# Designing an antibody Fv against the phage tail tube protein GTA-gp10

The target is the phage tail tube protein GTA-gp10: MVNRHRGEICAMLDGREWTLCLTLGALAELEASFGAEDLAVLLRRFSASPLSAGDIIKIVAAGLRGGGNEIAASEVAQMRTEGGVTGFARIVSELLSATFGESKSQLPAVNN

The starting Fv, with heavy (H:) and light (L:) chains each numbered sequentially: VH: EVTLKESGPALVKPTQTLTLTCTFSGFSLSSSSVEIGWIRQPPGKALEWLANIYDEELILYNPSLKNRLTISKDTSKNQVVLTMTNMDPVDTATYYCARLLLWHFDVWGQGTMVTVSS VL: DIQMTQSPSSLSASVGDRVTITCLASEDIDGYLAWYQQKPGKAPKLLIYAASSLQSGVPSRFSGSGSGTDYTLTISSLQPEDFATYYCQQGGSYPWTFGGGTKVEIK

Computed backbone of the complex, before any changes:
Amino acid sequence: MVNRHRGEICAMLDGREWTLCLTLGALAELEASFGAEDLAVLLRRFSASPLSAGDIIKIVAAGLRGGGNEIAASEVAQMRTEGGVTGFARIVSELLSATFGESKSQLPAVNN
Amino acid sequence: EVTLKESGPALVKPTQTLTLTCTFSGFSLSSSSVEIGWIRQPPGKALEWLANIYDEELILYNPSLKNRLTISKDTSKNQVVLTMTNMDPVDTATYYCARLLLWHFDVWGQGTMVTVSS
Amino acid sequence: DIQMTQSPSSLSASVGDRVTITCLASEDIDGYLAWYQQKPGKAPKLLIYAASSLQSGVPSRFSGSGSGTDYTLTISSLQPEDFATYYCQQGGSYPWTFGGGTKVEIK
């Protein structure tokens, strides 16, 4: 059972249900990965341009680790979900909305 | 308009290292978000996936070639570089770089033919 | 590795014909299938992704269908510019693999 008040979401990956959460630790990982000085810079980065597939993979991986799973970004890159790229984008949107509130999420788009 | 172009030697001797460069243009110069795959095609044969680079730290290699391949990205030059060691005549192929959208490729370079022979 | 079996390996058809090419995956790939067209001496061109999604700029006579292990590319009315080799590619399981190709020739 996921707790949306704690920023948790549930997602189907590789035919199985996973809990994701952007904990403070997961957010710190993302700050480092995206070269952001702080959380405000990170949020601006996510809002200013469409997210690439690599960005999506990193966010999902951070969320999975924050949800208590031991998994590398390279393993997430090999996973599948319903809708492929669109499905991964939806997971990221839900995760960001659960973490920061719905108005701050931006639907990821594949670069052109 | 997004374009990609492969460059590198047309002829390589057996055991030598092949270095190929993919130069991309028509993208926003925040090109750190540009993701590239490499695919090869031996003459008259099917396509074979070699590697994907999503980010400097997020790379997937074809397991059958993993020990021979290295891929890197230089966003300041809009380039991706593929290195393949210990070339053999069976590696003779046209080599393509292509824009990667998670698992499929929507824009391809025109390809570069690499012949491996003594 | 997932083996992608295309059939037929070649076919001859006339302008206006309905052409069907099949691709069989050795394991379920959950719609993670793309179709490419390649003309002699040219790079592949993406036609269809995610089994049935038409790439921007590709004529509507091209369509894709299928699920699980069985996938089909259909050209509803073959045009002169459609004579080419067609490849499927799966993205459902690492490593990504391609079919052997189907050559479509003028009759």
């Amino acid at each position: 059972m996921v707790n949306r008040h704690r920023g948790e979401i549930c997602a189907m990956l590789d035919g199985r249900e996973w809990t994701l959460c952007l904990t403070l630790g997961a957010l710190a990982e993302l700050e480092a990965s995206f070269g952001a000085e702080d959380l405000a810079v990170l949020l601006r980065r996510f809002s200013a341009s469409p997210l690439s597939a690599g960005d999506i993979i990193k966010i999902v991986a951070a969320g999975l680790r924050g949800g208590g799973n031991e998994i590398a970004a390279s393993e997430v890159a090999q996973m599948r979900t319903e809708g492929g790229v669109t499905g991964f984008a939806r997971i990221v949107s839900e995760l960001l909305s659960a973490t920061f509130g719905e108005s701050k999420s931006q639907l990821p788009a594949v670069n052109n | 308009e997004v374009t990609l172009k492969e460059s590198g030697p047309a002829l390589v001797k057996p055991t030598q290292t092949l270095t190929l460069t993919c130069t991309f243009s028509g993208f926003s110069l925040s090109s750190s978000s540009v993701e590239i795959g490499w695919i090869r095609q031996p003459p008259g044969k099917a396509l074979e996936w070699l590697a994907n680079i999503y980010d400097e730290e997020l790379i997937l290699y074809n397991p059958s070639l993993k020990n021979r391949l290295t891929i890197s990205k230089d966003t300041s030059k809009n380039q991706v570089v593929l290195t393949m060691t210990n070339m053999d005549p069976v590696d003779t192929a046209t080599y393509y770089c292509a824009r990667l959208l998670l698992w499929h490729f929507d824009v391809w370079g025109q390809g570069t033919m690499v012949t491996v022979s003594s | 590795d997932i083996q992608m079996t295309q059939s037929p390996s070649s076919l001859s058809a006339s302008v206006g014909d309905r052409v069907t090419i099949t691709c069989l995956a050795s394991e379920d790939i959950d719609g993670y299938l793309a179709w490419y067209q390649q003309k002699p001496g040219k790079a592949p061109k993406l036609l269809i992704y995610a089994a049935s999604s038409l790439q921007s700029g590709v004529p509507s006579r091209f369509s894709g269908s299928g699920s699980g292990t069985d996938y089909t590319l259909t050209i509803s009315s073959l045009q002169p510019e459609d004579f080419a080799t067609y490849y499927c590619q799966q993205g459902g399981s690492y490593p990504w693999t391609f079919g052997g190709g189907t050559k479509v020739e003028i009759k």

All structures and outcomes described here are computed predictions of the interface, not measurements.

## Candidate 1: H:L60H

H:L60H is predicted to reduce affinity. H:Leu60, in CDR-H2, rests against target Gln78, whereas the histidine variant cannot be placed reliably. A polar ring may suit this spot less well than an aliphatic chain. Leucine stays.

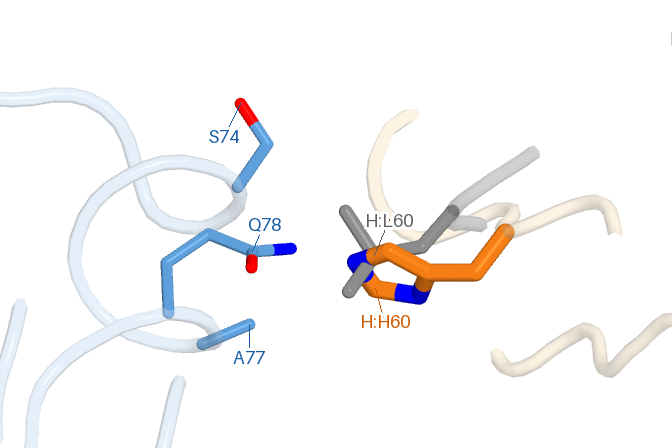
H:L60H beside target Ser74, Ala77 and Gln78, with the old side chain gray, the new one orange and target residues blue. Dashes in these pictures mark polar contacts in a single prediction; only those that persist from model to model count as bonds in the text.

## Candidate 2: H:S33D

Against the target, H:S33D is predicted to perform on par with the starting design. H:Ser33, in CDR-H1, only grazes target Ser52. Aspartate puts a negative charge near target Asp55, and a new contact between H:Leu60 and target Ala77 may offset the repulsion. The mutation is not kept.

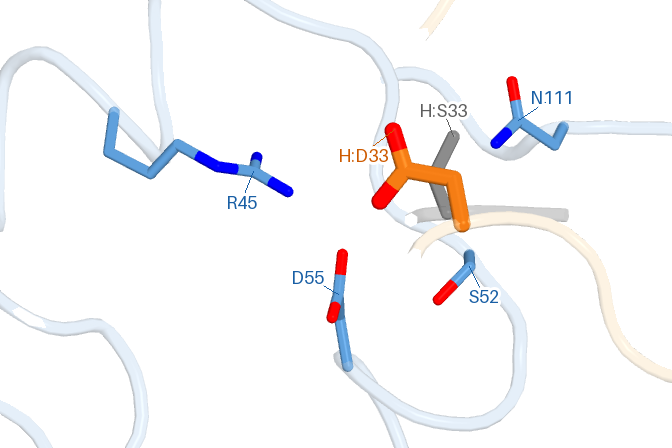
H:S33D with target Arg45, Ser52, Asp55 and Asn111.

## Candidate 3: L:Y94R

Between L:Y94R and the starting design, predicted binding strongly favors the starting design. L:Tyr94, in CDR-L3, lies against target Gln78. Arginine exchanges a flat aromatic surface for a flexible, charged chain, and no dependable binding geometry emerges. Tyrosine stays.

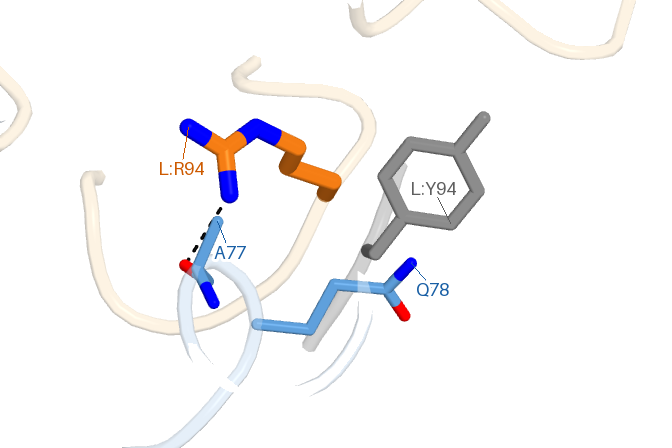
L:Y94R with target Ala77 and Gln78.

## Candidate 4: H:L60K

H:L60K is predicted to lower affinity. It removes the leucine that touches target Gln78 and leaves the binder's placement uncertain. Since histidine and lysine both fall short, this position probably prefers a nonpolar side chain, and leucine is retained.

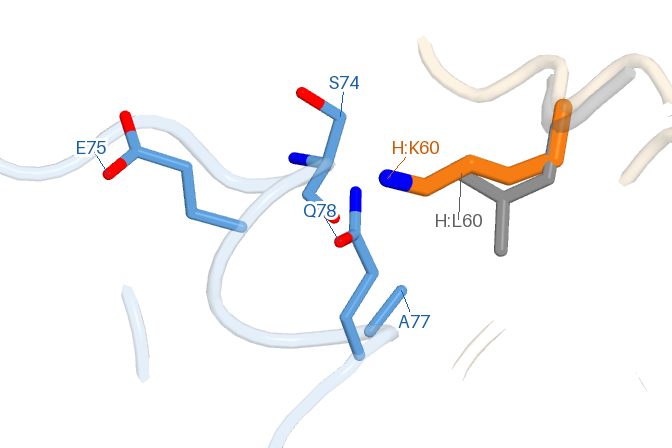
H:L60K overlaid on the earlier design's pose, with target Ser74, Glu75, Ala77 and Gln78.

## Candidate 5: H:S33T + H:E35N

H:S33T + H:E35N performs worse than the starting design in the prediction and is dropped. In CDR-H1, H:Ser33 makes little contact, but H:Glu35 hydrogen-bonds to target Ser52 and the backbone of target Ala53 and Gly54. A carboxylate suits the exposed amides at the start of a helix, and the shorter, neutral asparagine may not reach them. However, the variant's geometry is uncertain, and neither mutation is tested alone.

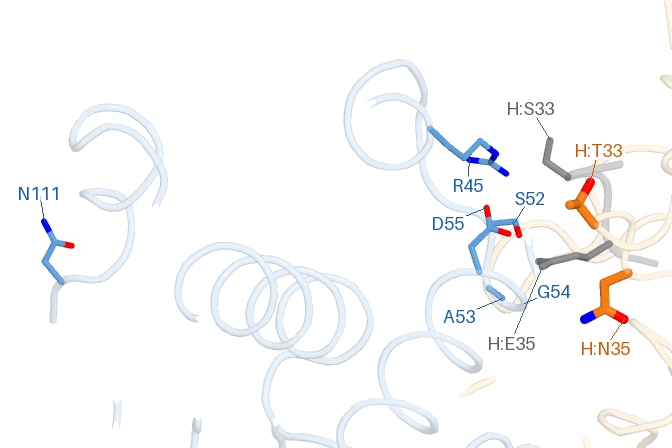
H:S33T + H:E35N with target Arg45, Ser52, Ala53, Gly54 and Asp55.

## Candidate 6: H:L58Q

Set against H:L58Q, the starting design keeps a large advantage in predicted binding. H:Leu58, in CDR-H2, nestles against target Ile57, Ala73 and Ser74, a largely nonpolar patch. The glutamine variant has no reliable placement, plausibly because burying an amide there is costly. Leucine stays.

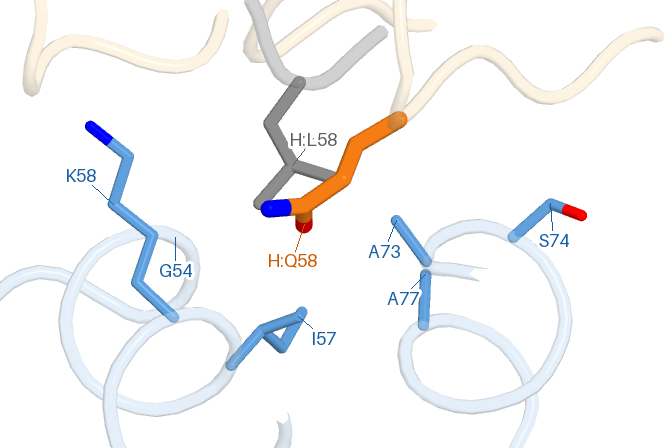
H:L58Q with target Ile57, Lys58, Ala73 and Ser74.

## Candidate 7: H:L101V

H:L101V is predicted to enhance affinity and becomes the best design so far. In CDR-H3, leucine brushes target Val85 and Asn111, and valine just as lightly brushes target Val110 and Asn111. The gains appear in CDR-H1: H:Leu29 meets target Ser52, while H:Ser33 hydrogen-bonds to target Asp55 and, through its backbone, to target Ser52. The smaller side chain may let the neighboring loop settle closer.

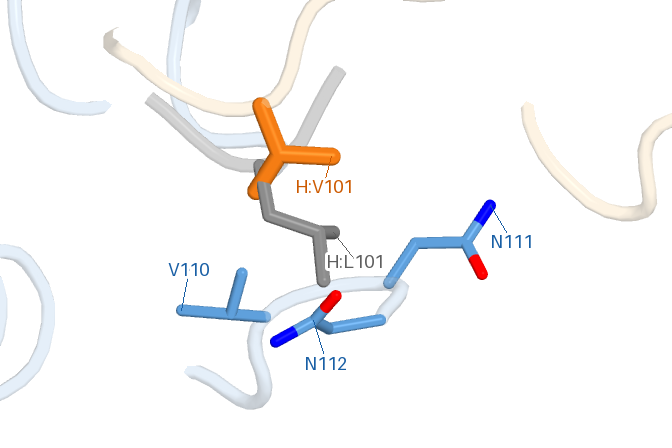
H:L101V with target Val110, Asn111 and Asn112.

## Candidate 8: L:S93R

L:S93R is expected to bind less well than the best design so far and is discarded. L:Ser93, in CDR-L3, skims target Arg80. Arginine brings a second positive charge close to that residue, and L:Tyr32 loses its contact with it. Repulsion is the likely cause.

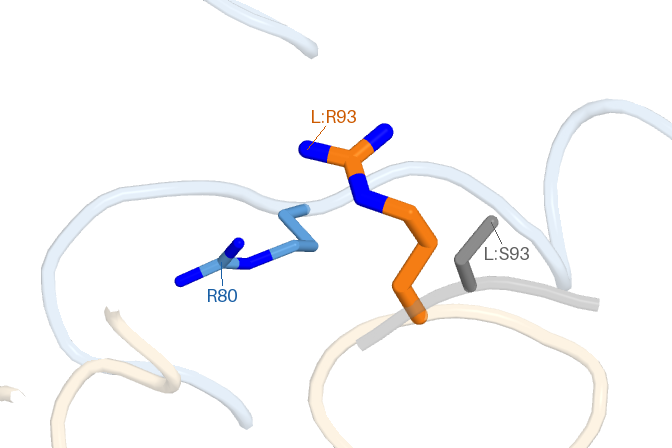
L:S93R with target Arg80.

## Candidate 9: H:L29R + H:V101F + L:Y94L

Compared with H:L29R + H:V101F + L:Y94L, the best design so far has the advantage in modelled binding and is retained. H:Leu29 touches target Ser52 and Asn111. Arginine instead forms a salt bridge with target Asp55 and a hydrogen bond to the backbone of target Pro50, but approaches the like-charged target Arg45.

H:Phe101 replaces valine's faint contacts with packing against target Ser52, Ala53 and Val85, and L:Leu94 keeps tyrosine's contact with target Gln78. Meanwhile, H:Ser33 loses its hydrogen bonds. That loss and the repulsion may outweigh the gains.

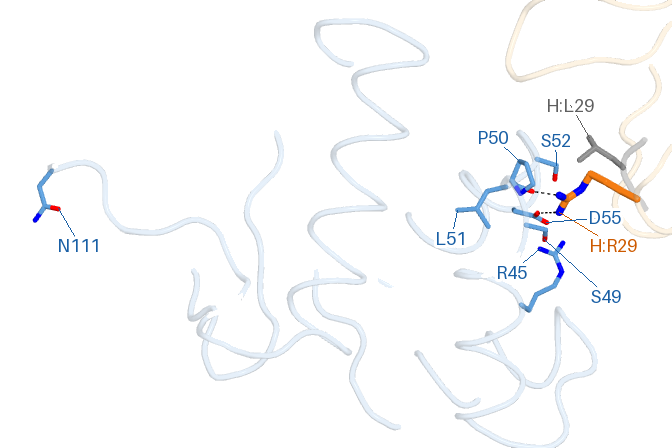
H:L29R with target Arg45, Pro50, Ser52, Asp55 and Asn111.

## Candidate 10: H:Y54S + L:I29Y + L:W96N

H:Y54S + L:I29Y + L:W96N is predicted to reduce affinity sharply and is dropped. H:Tyr54, in CDR-H2, covers target Gly54, Asp55 and Lys58 and hydrogen-bonds to the aspartate. L:Trp96, in CDR-L3, contacts target Gln78, while L:Ile29, in CDR-L1, scarcely reaches target Arg80. Losing both aromatic side chains probably removes useful packing, but the variant's structure is too uncertain to assign blame.

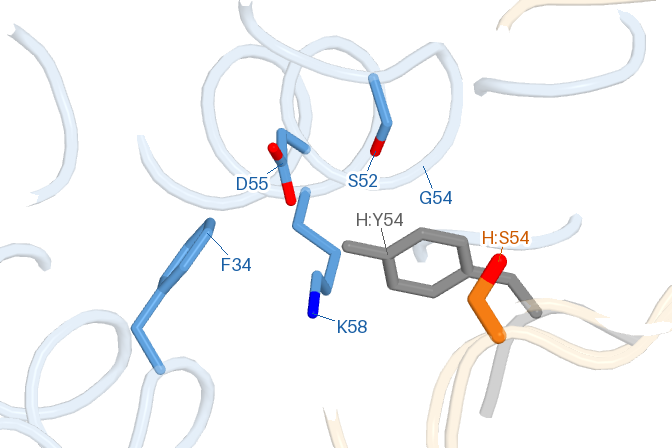
H:Y54S with target Phe34, Gly54, Asp55 and Lys58.

## Candidate 11: H:S31T + L:Y32M

Against the target, H:S31T + L:Y32M is predicted to perform far better than the best design so far, and both mutations are carried forward. Neither serine nor threonine at H:31, in CDR-H1, holds a lasting target contact. In CDR-L1, L:Tyr32 touches target Arg80 and hydrogen-bonds to the backbone of target Thr81, whereas methionine lies against target Gly84.

H:Glu35 gains a hydrogen bond to the backbone of target Gly54, H:Val101 pairs backbones with target Ala53, and H:Leu60 reaches target Ala77. The CDR-H1 contacts gained in candidate 7 disappear. Flexible methionine may let the Fv seat differently, although a contribution from threonine cannot be excluded.

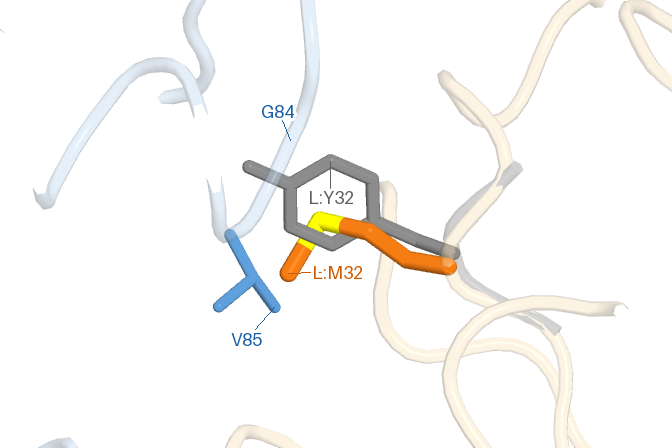
L:Y32M with target Gly84 and Val85, the old binder overlaid on the new pose.

## Candidate 12: H:Y54F + L:S93R

Between H:Y54F + L:S93R and the best design so far, computed binding heavily favors the existing design, which stays. H:Phe54 covers target Gly54, Asp55 and Lys58 but lacks tyrosine's hydrogen bond to the aspartate. L:Arg93 touches target Arg80, as serine does, but now with a like charge.

The backbone hydrogen bonds from L:Asp28 to target Arg80 and from H:Val101 to target Ala53 vanish, although H:Ser33 gains a bond to target Arg45 and H:Leu58 meets target Lys58. Candidate 8 suggests that the arginine causes at least part of the decline.

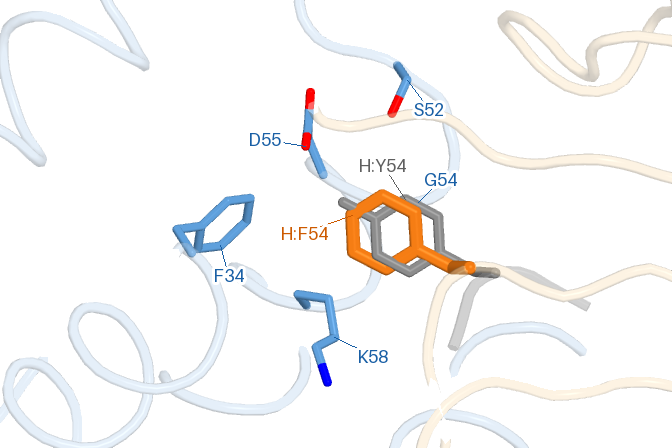
H:Y54F with target Phe34, Ser52, Gly54, Asp55 and Lys58.

## Candidate 13: H:Y54K + H:L102E

H:Y54K + H:L102E is predicted to weaken affinity greatly and is discarded. H:Tyr54 lies on target Gly54 and Lys58 and bonds to target Asp55. H:Leu102, in CDR-H3, contacts target Ser52, Val85, Val110 and Asn111. The variant yields no trustworthy complex, perhaps because charged groups must shed water to occupy these packed positions.

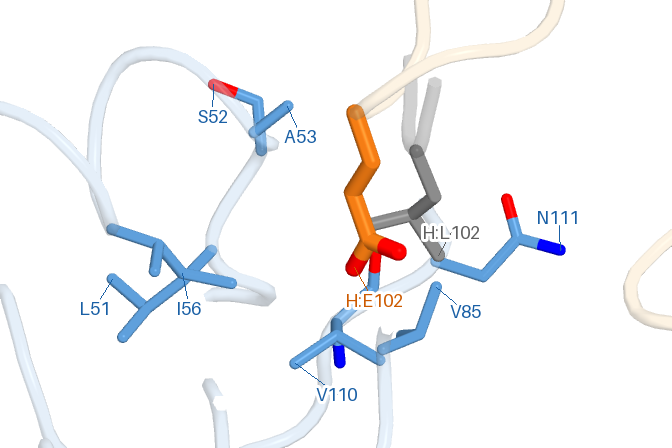
H:L102E overlaid on the earlier design's pose, with target Ser52, Val85, Val110 and Asn111.

## Candidate 14: H:Y54F + H:L100V + L:G92A

H:Y54F + H:L100V + L:G92A outperforms the best design so far in the prediction and replaces it. H:Phe54 gives up the hydrogen bond to target Asp55 but spreads over target Phe34, Gly54, Asp55 and Lys58. In CDR-H3, H:Val100 meets target Ser52, where leucine has no consistent contact. In CDR-L3, L:Ala92 only grazes target Arg80, like the glycine it replaces.

H:Ser33 gains hydrogen bonds to target Arg45 and H:Glu35 bonds to target Ser52, while H:Val101 loses its backbone pairing with target Ala53. The tyrosine hydroxyl thus appears dispensable here, which casts further suspicion on L:S93R in candidate 12. No single mutation can be credited with the gain.

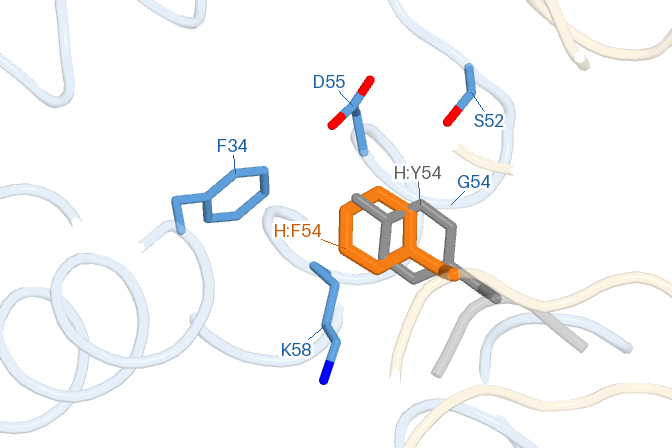
H:Y54F beside target Phe34, Ser52, Gly54, Asp55 and Lys58.

## Candidate 15: H:D55F + L:Y94N

Set against H:D55F + L:Y94N, the best design so far keeps a wide lead in predicted binding. H:Asp55, in CDR-H2, forms a salt bridge with target Lys58, whereas phenylalanine merely lies against that lysine and target Gly54. At L:94, tyrosine's contact with target Ala77 gives way to asparagine's with target Gln78.

The binder shifts, adding packing by H:Phe54 and H:Leu58 but losing the H:Ser33 bonds to target Arg45 and the packing of H:Glu35 against target Ser52. The salt bridge may help hold the Fv in register. Neither mutation is kept.

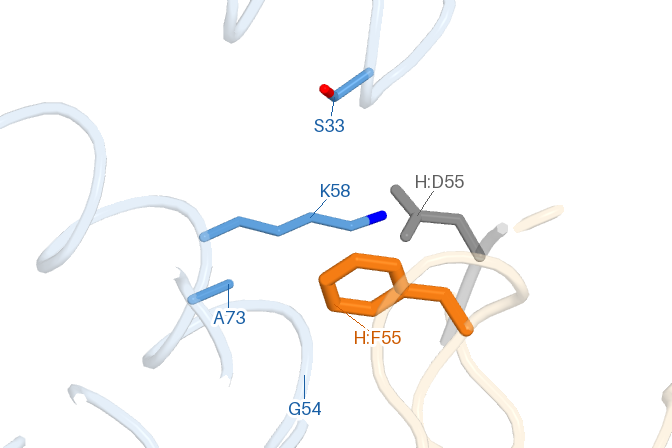
H:D55F with target Ser33, Gly54, Lys58 and Ala73.

## Candidate 16: H:V100D

H:V100D is predicted to cut affinity severely, so valine stays. Valine sits against target Ser52, but aspartate finds no stable partner on the target. H:Glu35 also loses its hold on that serine, and H:Ser33 loses its backbone bond to target Arg45. New contacts, including a salt bridge from L:Glu27 to target Arg80, do not compensate. The added carboxylate may repel H:Glu35 or resist burial.

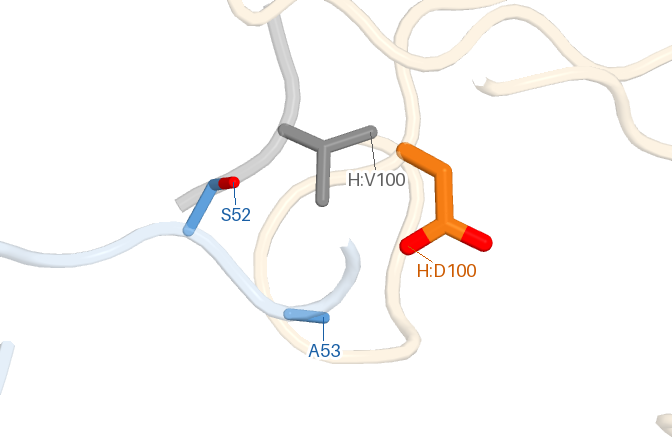
H:V100D with target Ser52 and Ala53.

## Candidate 17: H:F54N + H:L102I

H:F54N + H:L102I is expected to bind far less well than the best design so far and is dropped. H:Asn54 hydrogen-bonds to target Ser52, Asp55 and Lys58 but lacks the ring's contact with target Phe34. H:Ile102 preserves leucine's backbone bonds to target Leu51 and Ala53 and its contact with target Val85.

Elsewhere, H:Glu57 loses a salt bridge to target Lys58, while new contacts include one from L:Glu27 to target Arg80. Extra hydrogen bonds seem a poor substitute for aromatic packing, though isoleucine may carry its own cost.

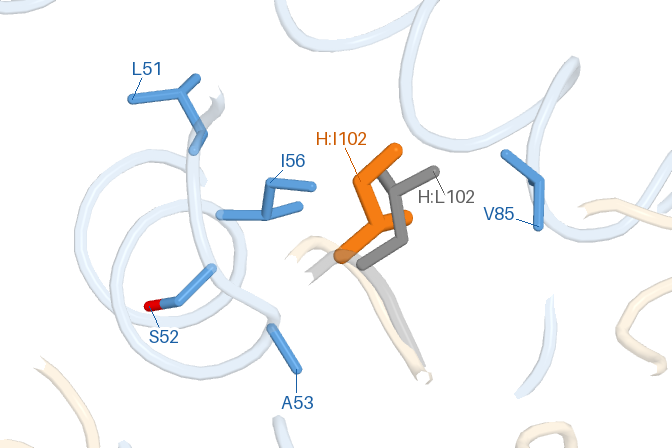
H:L102I with target Leu51, Ser52, Ala53, Ile56 and Val85.

## Candidate 18: H:E35V + H:L58N + H:V101L

Between H:E35V + H:L58N + H:V101L and the best design so far, predicted binding strongly favors the existing design, which stays. The mutations remove the carboxylate bonded to target Ser52 and Gly54, make the leucine facing target Ile57 and Ala73 polar, and enlarge the valine touching target Pro50. The variant cannot be positioned with confidence. Candidates 5, 6 and 7 suggest that each change could contribute.

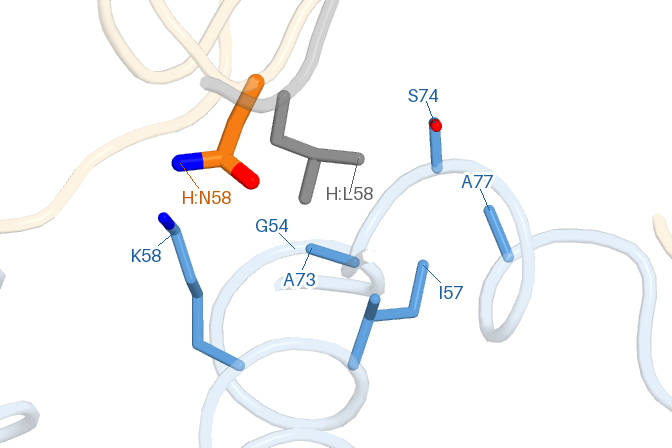
H:L58N overlaid on the earlier design's pose, with target Gly54, Ile57, Lys58 and Ala73.

## The resulting design

The best design overall is candidate 14, which carries H:S31T + H:Y54F + H:L100V + H:L101V + L:Y32M + L:G92A. It is predicted to bind far better than the start, with a confidently modelled interface.

Its sequence is: VH: EVTLKESGPALVKPTQTLTLTCTFSGFSLSTSSVEIGWIRQPPGKALEWLANIFDEELILYNPSLKNRLTISKDTSKNQVVLTMTNMDPVDTATYYCARVVLWHFDVWGQGTMVTVSS VL: DIQMTQSPSSLSASVGDRVTITCLASEDIDGMLAWYQQKPGKAPKLLIYAASSLQSGVPSRFSGSGSGTDYTLTISSLQPEDFATYYCQQGASYPWTFGGGTKVEIK

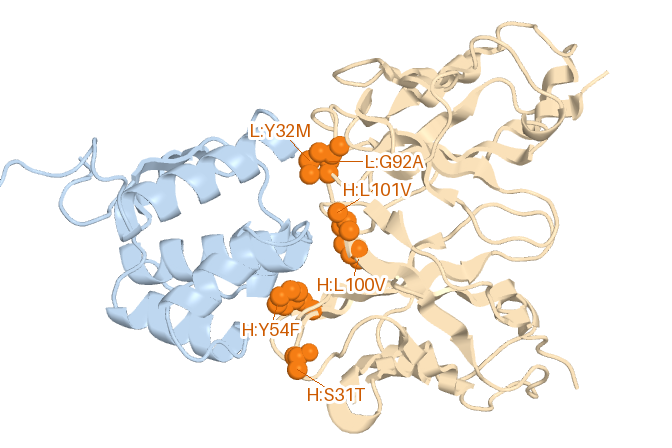
The whole final complex, with the target pale blue, the binder pale orange and side chains that differ from the start as orange spheres.

## What this target wants from a binder

The predictions favor nonpolar cover for the target helix running from Ala53 to Lys58: an aromatic ring at H:54 and leucine at H:58, with leucine at H:60 reaching target Ala77 nearby. In CDR-H3 they favor compact valines at H:100 and H:101. H:Leu102 adds backbone hydrogen bonds and, with the unvaried H:Trp103, covers the hydrophobic surface around target Val85.

Polar contacts frame this core. H:Glu35 engages target Ser52 and the start of the helix, and H:Ser33 bonds to target Arg45. Acidic residues meet the target's positive charges, with H:Asp55 and H:Glu57 at target Lys58 and L:Asp30 at target Arg80, which also bonds to the backbone of L:Asp28. The favored light chain places methionine at L:32 against target Gly84 and Val85 and keeps tyrosine at L:94.

The predictions disfavor a positive charge beside target Arg80 and polar or charged replacements at H:58, H:60, H:100 and L:94. They also argue against losing the ring at H:54 or the carboxylates at H:35 and H:55, though that evidence comes only from combined mutations.